Designing a minibinder for a TIGR03089 family protein

An arginine sits on a strand of this TIGR03089 family protein from Actinomycetota, offering a partner both a charged side chain and backbone hydrogen bonds. A leucine-bearing loop and several helices complete the site.

The target sequence: MDVPAALAALQRRARTEGAEPLLTHYDLAGGGRTELSVATFANWVNKTANLIEDVGADAGQVGLPLATSRPGHWMTLIWPLAAWQRECTVSPSADHADVAVVGPDDSQPIVPGATFACSLHPLGLGLRDLPPGVLDYTTEALAQPDRAGTLPSGPNAPAWIDGATVLSHAEVADVTPVAERVLVRPSDALGTLRAALIAPLLGGGSAVVVEGDADDARVEAVRVAERCVE

The starting minibinder, 85 residues long: SRQEKVVEKVFENIDKDAKRILEPDKEKYKKKAEEVKEELEELAGKDFESFQDFLEEVFKLLSENLKPFPGGVTFDPFDFTNDED

This is the structural model for those sequences.
Amino acid sequence: MDVPAALAALQRRARTEGAEPLLTHYDLAGGGRTELSVATFANWVNKTANLIEDVGADAGQVGLPLATSRPGHWMTLIWPLAAWQRECTVSPSADHADVAVVGPDDSQPIVPGATFACSLHPLGLGLRDLPPGVLDYTTEALAQPDRAGTLPSGPNAPAWIDGATVLSHAEVADVTPVAERVLVRPSDALGTLRAALIAPLLGGGSAVVVEGDADDARVEAVRVAERCVE
Amino acid sequence: SRQEKVVEKVFENIDKDAKRILEPDKEKYKKKAEEVKEELEELAGKDFESFQDFLEEVFKLLSENLKPFPGGVTFDPFDFTNDED
């Protein structure tokens, strides 16, 4: 059965090294430090995959504008893997989306019955007082089982679409695997996804994402404290 | 209890975070962390209308006291609601 390489790595590592850190996120604008183990990240991915199935979006398009505004946030990074688990294509645009994933401040019902607002809360706590037609991601995801089915996706199936650019699973996973703990500064949506999640998943490593104002001294202090490689 | 499990996890994170605090702040952080641990034990013993209300109080306590130290608070979005079906 063909399973996208990063997803297969996540699923294997959740069984063999679930307690290891996978994603550490620093929000230098006062958000603190959030850390997900391989098992915790996989649990959120499974719950999100079940959510995609429940709204009838299997093999559809997940529109993830959140990846443009907060490309390195842990809530953002869960969605591509959950989407790929359900044979979906991911886009940083909500155009043509079967599911829309948005931040807490601009919550409009882009896709009826399938627009999810992410709180970006460090503990994952949900939002309150959302407009009609917008669902709280946390509430909906946490109501789901922590086990989910995986639909097959071949290496040539579409994984990422951005305007005229369409990348297959093989193309998205064409990165140098990372076996170590690496520091990542968020950039474009796909670049951040590759550096912070795909490369570490494939190589057995982990990522420390540092978001916010670029004070080089603070970033270096984080790198040293987290024992990241260059 | 679920509340006690959360507090145990938070204590573990505080202990790990303390090891990352840089020298100018180490003693001040240690004192604040001890105060926070005492308050967390009190929170764990209280009744809340929902488990999410409890988690909101934990988040508030950690944020108000430990977030001013760079890297001084770690949040683990572990599914504390796993038995809520």
């Amino acid at each position: 059965m063909d399973v996208p390489a990063a997803l297969a790595a996540l699923q294997r590592r959740a069984r063999t090294e679930g307690a290891e850190p996978l994603l550490t996120h620093y929000d230098l604008a006062g958000g603190g430090r959030t850390e997900l183990s391989v098992a915790t990240f996989a649990n959120w991915v499974n719950k999100t995959a079940n959510l995609i199935e429940d709204v009838g979006a299997d093999a559809g398009q997940v529109g993830l504008p959140l990846a443009t505004s907060r490309p390195g946030h842990w809530m953002t990074l869960i969605w591509p893997l959950a989407a790929w688990q359900r044979e979906c294509t991911v886009s940083p645009s909500a155009d043509h989306a079967d599911v829309a994933v948005v931040g807490p401040d601009d919550s409009q019902p882009i896709v009826p019955g399938a627009t999810f607002a992410c709180s970006l809360h460090p503990l994952g706590l949900g939002l309150r007082d959302l407009p009609p037609g917008v669902l709280d991601y946390t509430t909906e995801a946490l109501a789901q089982p922590d086990r989910a089915g995986t639909l097959p996706s071949g290496p040539n199936a579409p994984a990422w679409i951005d305007g005229a650019t369409v990348l297959s699973h093989a193309e998205v996973a064409d990165v140098t695997p990372v076996a170590e703990r690496v520091l990542v500064r968020p950039s474009d949506a796909l670049g951040t996804l590759r550096a912070a999640l795909i490369a570490p998943l494939l190589g057995g490593g982990s990522a420390v994402v540092v978001e916010g104002d670029a004070d080089d001294a603070r970033v270096e202090a984080v790198r040293v404290a987290e024992r990241c490689v260059e | 209890s679920r509340q006690e499990k959360v507090v145990e996890k938070v204590f573990e994170n505080i202990d790990k975070d303390a090891k990352r605090i840089l020298e100018p702040d180490k003693e001040k952080y240690k004192k604040k962390a001890e105060e926070v641990k005492e308050e967390l034990e009190e929170l764990a013993g209280k009744d809340f209308e929902s488990f999410q209300d409890f988690l909101e109080e934990v988040f508030k306590l950690l944020s108000e006291n430990l977030k001013p130290f760079p890297g001084g608070v770690t949040f683990d979005p572990f599914d504390f609601t796993n038995d809520e079906d």

Every structure and change in binding here is predicted, not measured. Each mutant is made from the best binder so far, called the reference, and compared with it. Mutations carry forward only when the mutant does better. Residues are the binder's unless marked as the target's.

Q: Is binding lost with R to T at position 20, F to W at 59 and T to L at 81? R20 forms a salt bridge with target E226, F59 rests on the target's H121, P122 and L123, and T81 grazes target L142.

A: Yes, predicted binding declines. L81 gains contact with target G124, but the binder shifts, T20 loses the salt bridge and W59 leaves target L123. Those losses probably outweigh the gain.

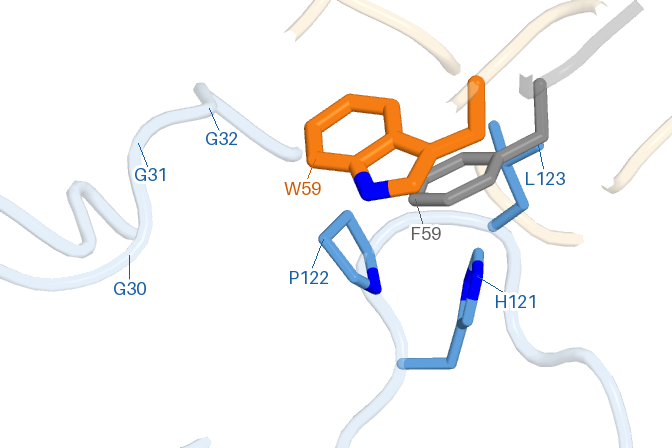
F to W at position 59 near target H121, P122 and L123, with the old side chain gray, the new orange and target residues blue. These views use one predicted model apiece and draw its polar contacts as dashes; the text follows the consensus of the predictions, so the two can differ.

Q: Would F to A at position 75, P to H at 77 and D to L at 85 strengthen the grip? F75 pairs its backbone with the target's R33 strand and covers target P122 and L123. P77 nestles among the target's T34, L36, W74 and L123. D85 has no steady partner.

A: No, the predicted grip is far weaker, and no reliable placement emerges. Removing an aromatic ring and replacing a compact proline likely disrupts the hydrophobic fit.

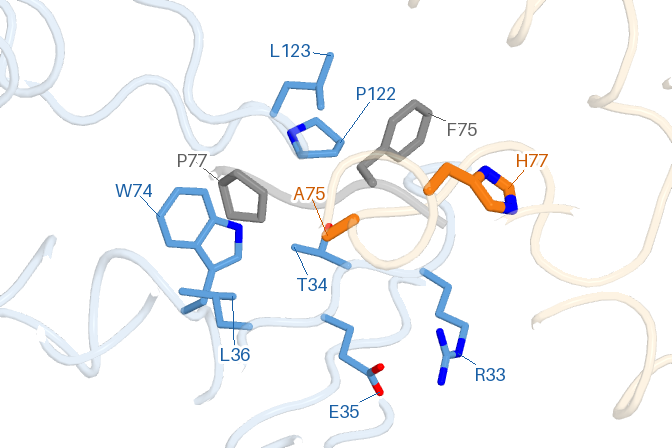
F to A at position 75 and P to H at 77, overlaid on the reference pose near target R33, W74 and L123.

Q: Do R to Q at position 20, V to L at 73 and D to R at 85 weaken the interaction? R20 pairs with target E226, V73 brushes target R33, and D85 is unengaged.

A: Yes, they weaken the modelled interaction. Q20 loses steady contact, while L73 and R85 only skim the target. The salt bridge seems worth keeping, despite R20's closeness to the target's positive R33.

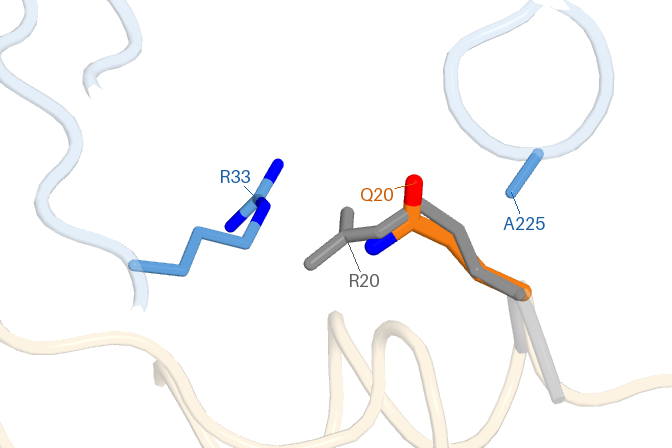
R to Q at position 20 near target R33 and A225, with the old binder overlaid on the new pose.

Q: Is binding lost with R to E at position 20, P to A at 77 and N to Y at 82? R20 bridges to target E226, P77 meets target W74 and L123, and N82 grazes target K47 and D146.

A: Yes, predicted binding falls sharply, leaving no dependable pose. Glutamate may repel target E226, and alanine offers less packing surface than proline.

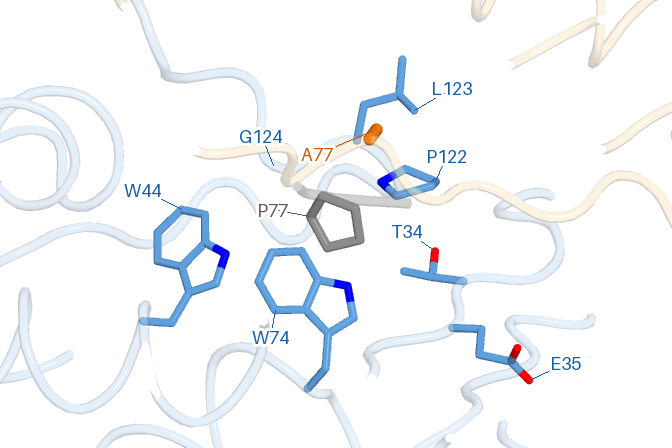
P to A at position 77 near target T34, W44, W74 and L123.

Q: Would Q to E at position 52, L to T at 55 and T to V at 74 strengthen the grip? In the third helix, Q52 brushes target L125 and L55 lies against it. T74 hydrogen-bonds to target R33.

A: No, the computed grip weakens greatly, and the binder's placement is uncertain. Both polarity swaps are plausible causes: threonine suits a leucine neighbor less well, and valine lacks T74's hydroxyl.

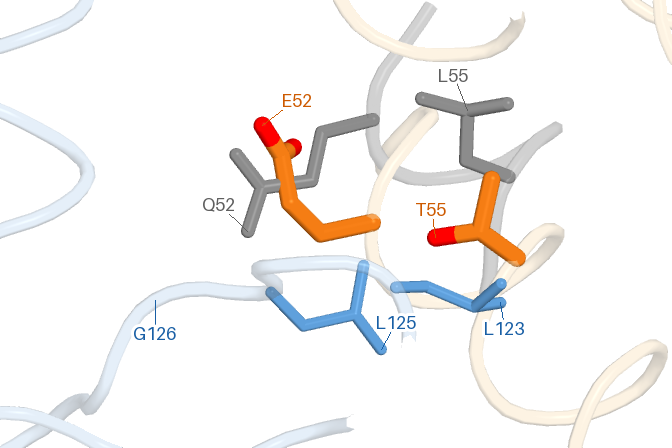
L to T at position 55 and Q to E at 52 near target L125 and G126.

Q: Do V to P at position 73, F to D at 78 and T to L at 81 weaken the interaction? The old residues make only glancing contact with the target's R33, T40 and L142, respectively.

A: No, the predicted interaction tightens, and this mutant becomes the reference. P73 makes a backbone hydrogen bond with target R33, D78 hydrogen-bonds to target T40 and W44, and L81 settles against target W44, G124 and L142. These gains apparently outweigh losses such as E56's salt bridge to target R128, though no single mutation can take the credit.

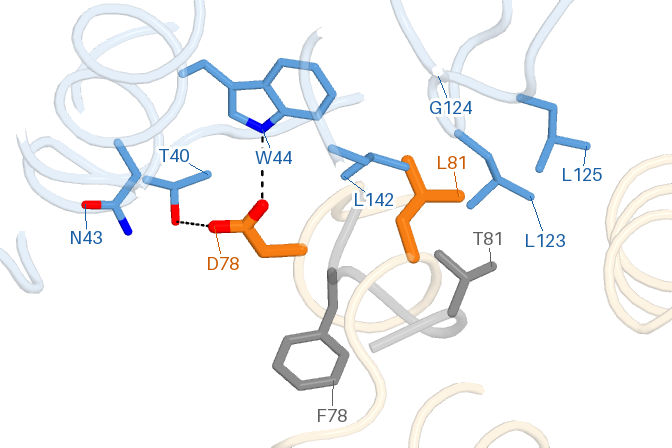
T to L at position 81 and F to D at 78 near target T40, W44 and L142, with the old binder overlaid.

Q: Is binding lost with K to E at position 19, F to Y at 48 and P to N at 68? Only P68 reaches the target, grazing its R218.

A: No, predicted binding is preserved, and the reference stays. None of the new residues holds a steady contact. K67 loses its contacts with target A29 and G30, suggesting they matter little.

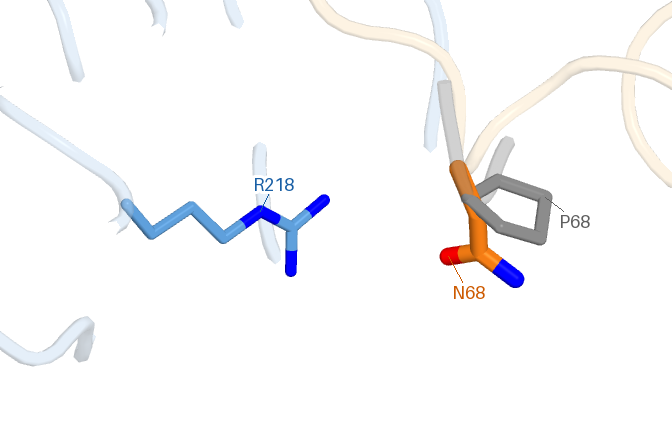
P to N at position 68 near target R218.

Q: Would L to V at position 62, N to E at 65 and P to N at 68 strengthen the grip? L62 and N65, in the third helix, lack steady target partners, while P68 brushes target R218.

A: Yes, predicted binding strengthens, and all three mutations join the reference. None engages the target steadily. Elsewhere, L22 gains contact with target A225 and K67 lets go of target A29 through G31. The contacts do not clearly explain the improvement.

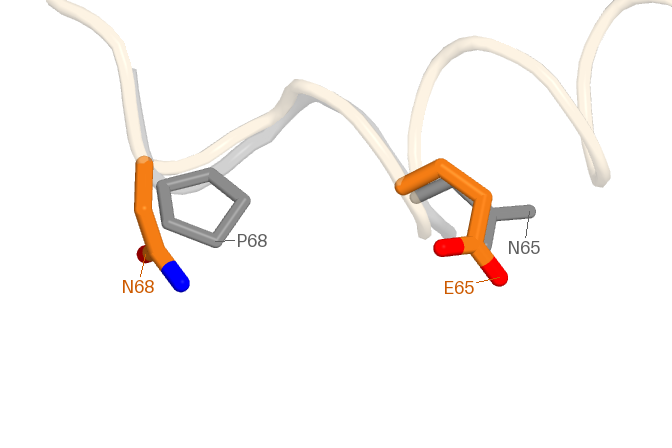
P to N at position 68 and N to E at 65, with no target residue close enough to draw.

Q: Do K to E at position 28, K to L at 30 and Q to W at 52 weaken the interaction? Neither lysine engages the target. Q52 touches target L125 and R128 and hydrogen-bonds to the backbone of target G126.

A: No, the modelled interaction is essentially unaffected, so the reference stands. W52 lies across target L125, G126 and T138, perhaps trading a hydrogen bond for comparable packing.

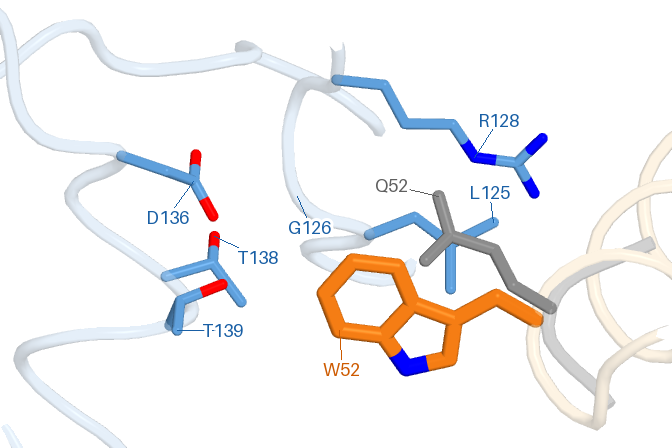
Q to W at position 52 near target L125, G126 and T138.

Q: Is binding lost with P to F at position 70, F to I at 75 and L to G at 81? P70 rests on target A221 and V222, F75 on target G32, P122 and L123, and L81 on target W44, G124 and L142.

A: Yes, predicted binding drops steeply, with no trustworthy pose. Disturbing these hydrophobic contacts together is the likely cause, and glycine may also loosen the fourth helix.

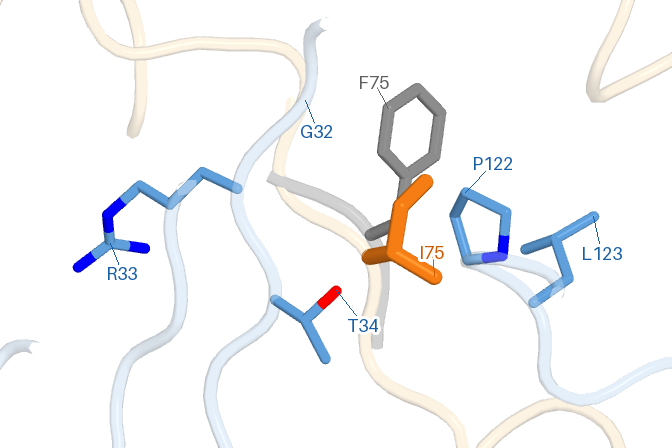
F to I at position 75 near target G32, P122 and L123.

Q: Would G to L at position 71, F to W at 80 and N to F at 82 strengthen the grip? G71's backbone hydrogen-bonds to target Y26, F80 leans on target L123, and N82 skims target L142.

A: No, the predicted grip weakens. L71 meets target Y26, A221 and V222, W80 hydrogen-bonds to target L123's backbone, and F82 finds no partner. However, the bond to target Y26 disappears and P70 leaves target A221, so added bulk may distort the binder's loop.

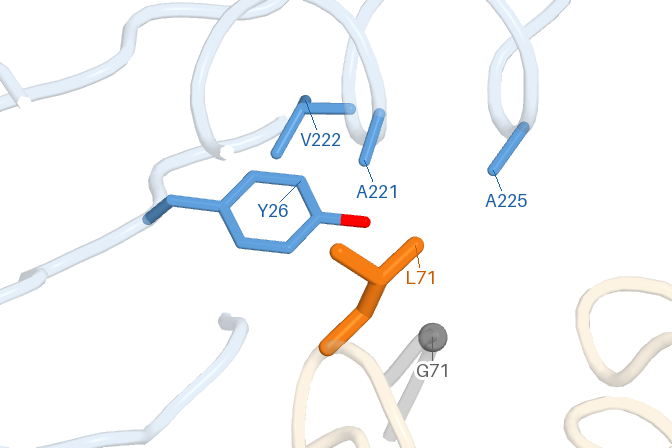
G to L at position 71 near target Y26, A221 and V222, with the old binder overlaid.

Q: Do R to D at position 20, P to F at 70 and G to D at 71 weaken the interaction? R20 pairs with target E226, P70 covers target A221 and V222, and G71 bonds to target Y26.

A: Yes, the computed interaction is much weaker. D71 gains a salt bridge to target R218, but the bonds to target E226 and Y26 vanish and F70 has no steady contact. The new charge pair apparently cannot compensate.

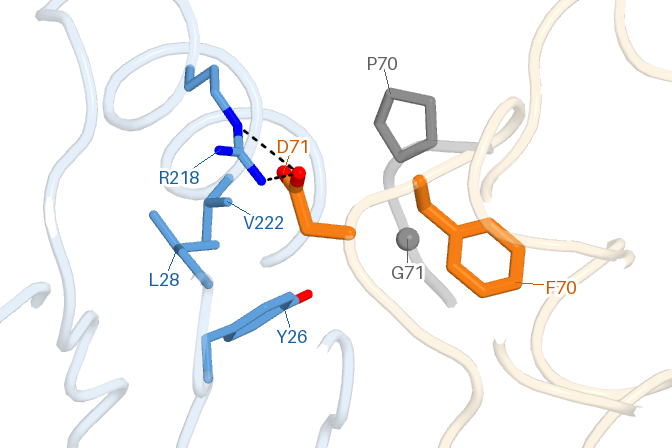
G to D at position 71 and P to F at 70 near target Y26, R218 and V222, with the old binder overlaid.

Q: Is binding lost with E to A at position 56, K to Q at 67 and G to R at 71? E56 hydrogen-bonds to target H121, while the backbones of K67 and G71 bond to target R218 and Y26.

A: Yes, predicted binding declines severely. Those hydrogen bonds all disappear, and R71 sits beside the target's R33, where like charges probably repel.

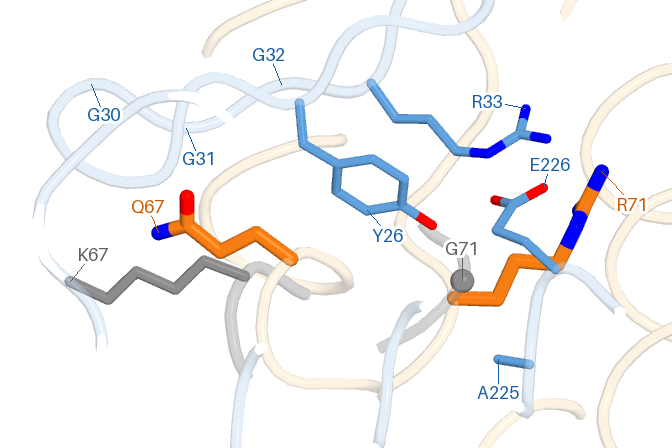
G to R at position 71 and K to Q at 67 near target Y26 and R33.

Q: Would F to M at position 59, P to S at 73 and F to W at 80 strengthen the grip? F59 covers target H121 and P122, P73 pairs with target R33's backbone, and F80 touches target L123.

A: No, the modelled grip is far weaker. M59 exchanges target P122 for L123, while S73 and W80 keep their partners. These modest changes explain little, though losing proline's rigidity may contribute.

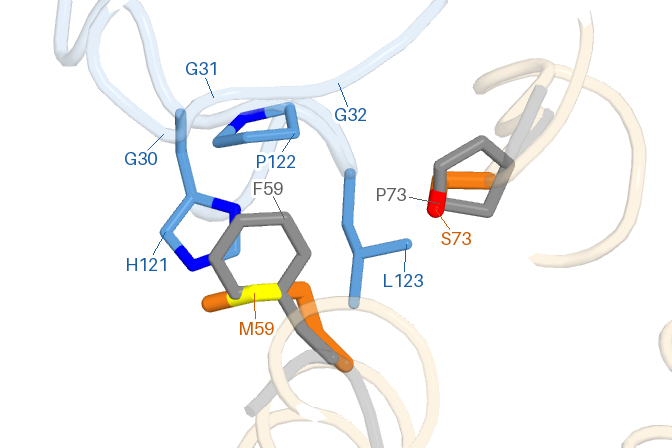
F to M at position 59 and P to S at 73 near target G32, H121 and P122.

Q: Do P to V at position 73, D to F at 78 and L to Q at 81 weaken the interaction? P73 bonds to target R33 and D78 to target T40, while L81 lies against target W44, G124 and L142.

A: Yes, the predicted interaction weakens greatly. V73 keeps the backbone bond, F78 packs broadly around target W44 and W74, and Q81 bonds to target G124's backbone. Losing the bond to target T40 and putting a polar group beside target leucines may cost more than these contacts return.

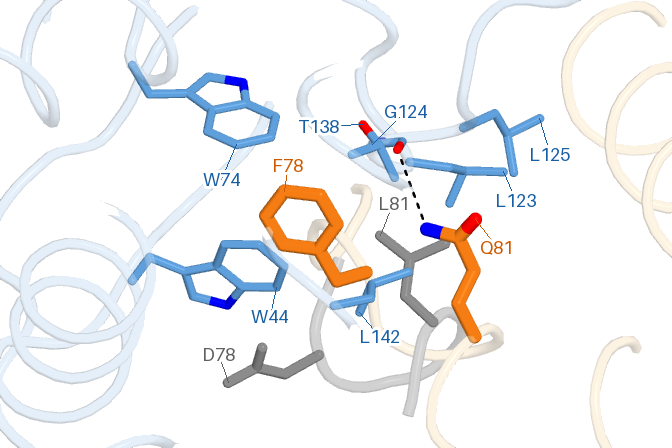
L to Q at position 81 and D to F at 78 near target W44, W74 and L142.

The best design is the eighth mutant, predicted to bind far better than the start. It combines V to P at position 73, F to D at 78 and T to L at 81 with L to V at 62, N to E at 65 and P to N at 68.

Its sequence: SRQEKVVEKVFENIDKDAKRILEPDKEKYKKKAEEVKEELEELAGKDFESFQDFLEEVFKLVSEELKNFPGGPTFDPDDFLNDED

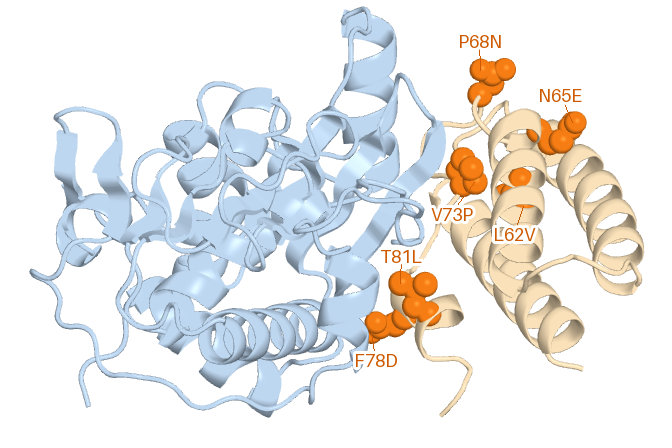
The final complex, with the target pale blue, the binder pale orange and side chains that differ from the start as orange spheres.

Because mutations come in groups, the lessons for single positions are inferences. The predictions favor a binder loop that pairs with the backbone of target R33, with proline at 70 and 73, glycine at 71 and a hydroxyl at 74. They favor hydrophobic L55, F59, F75, P77 and F80 around the target's H121 to L125 loop, and leucine at 81 against target W44 and L142. The preferred polar partners are arginine at 20 for target E226, glutamate at 56 for target H121 and aspartate at 78 for target T40, while position 52 accepts glutamine or tryptophan. They argue against removing the positive charge at 20, adding a side chain at 71, enlarging F80, or trimming the hydrophobic side chains at 75, 77 and 81.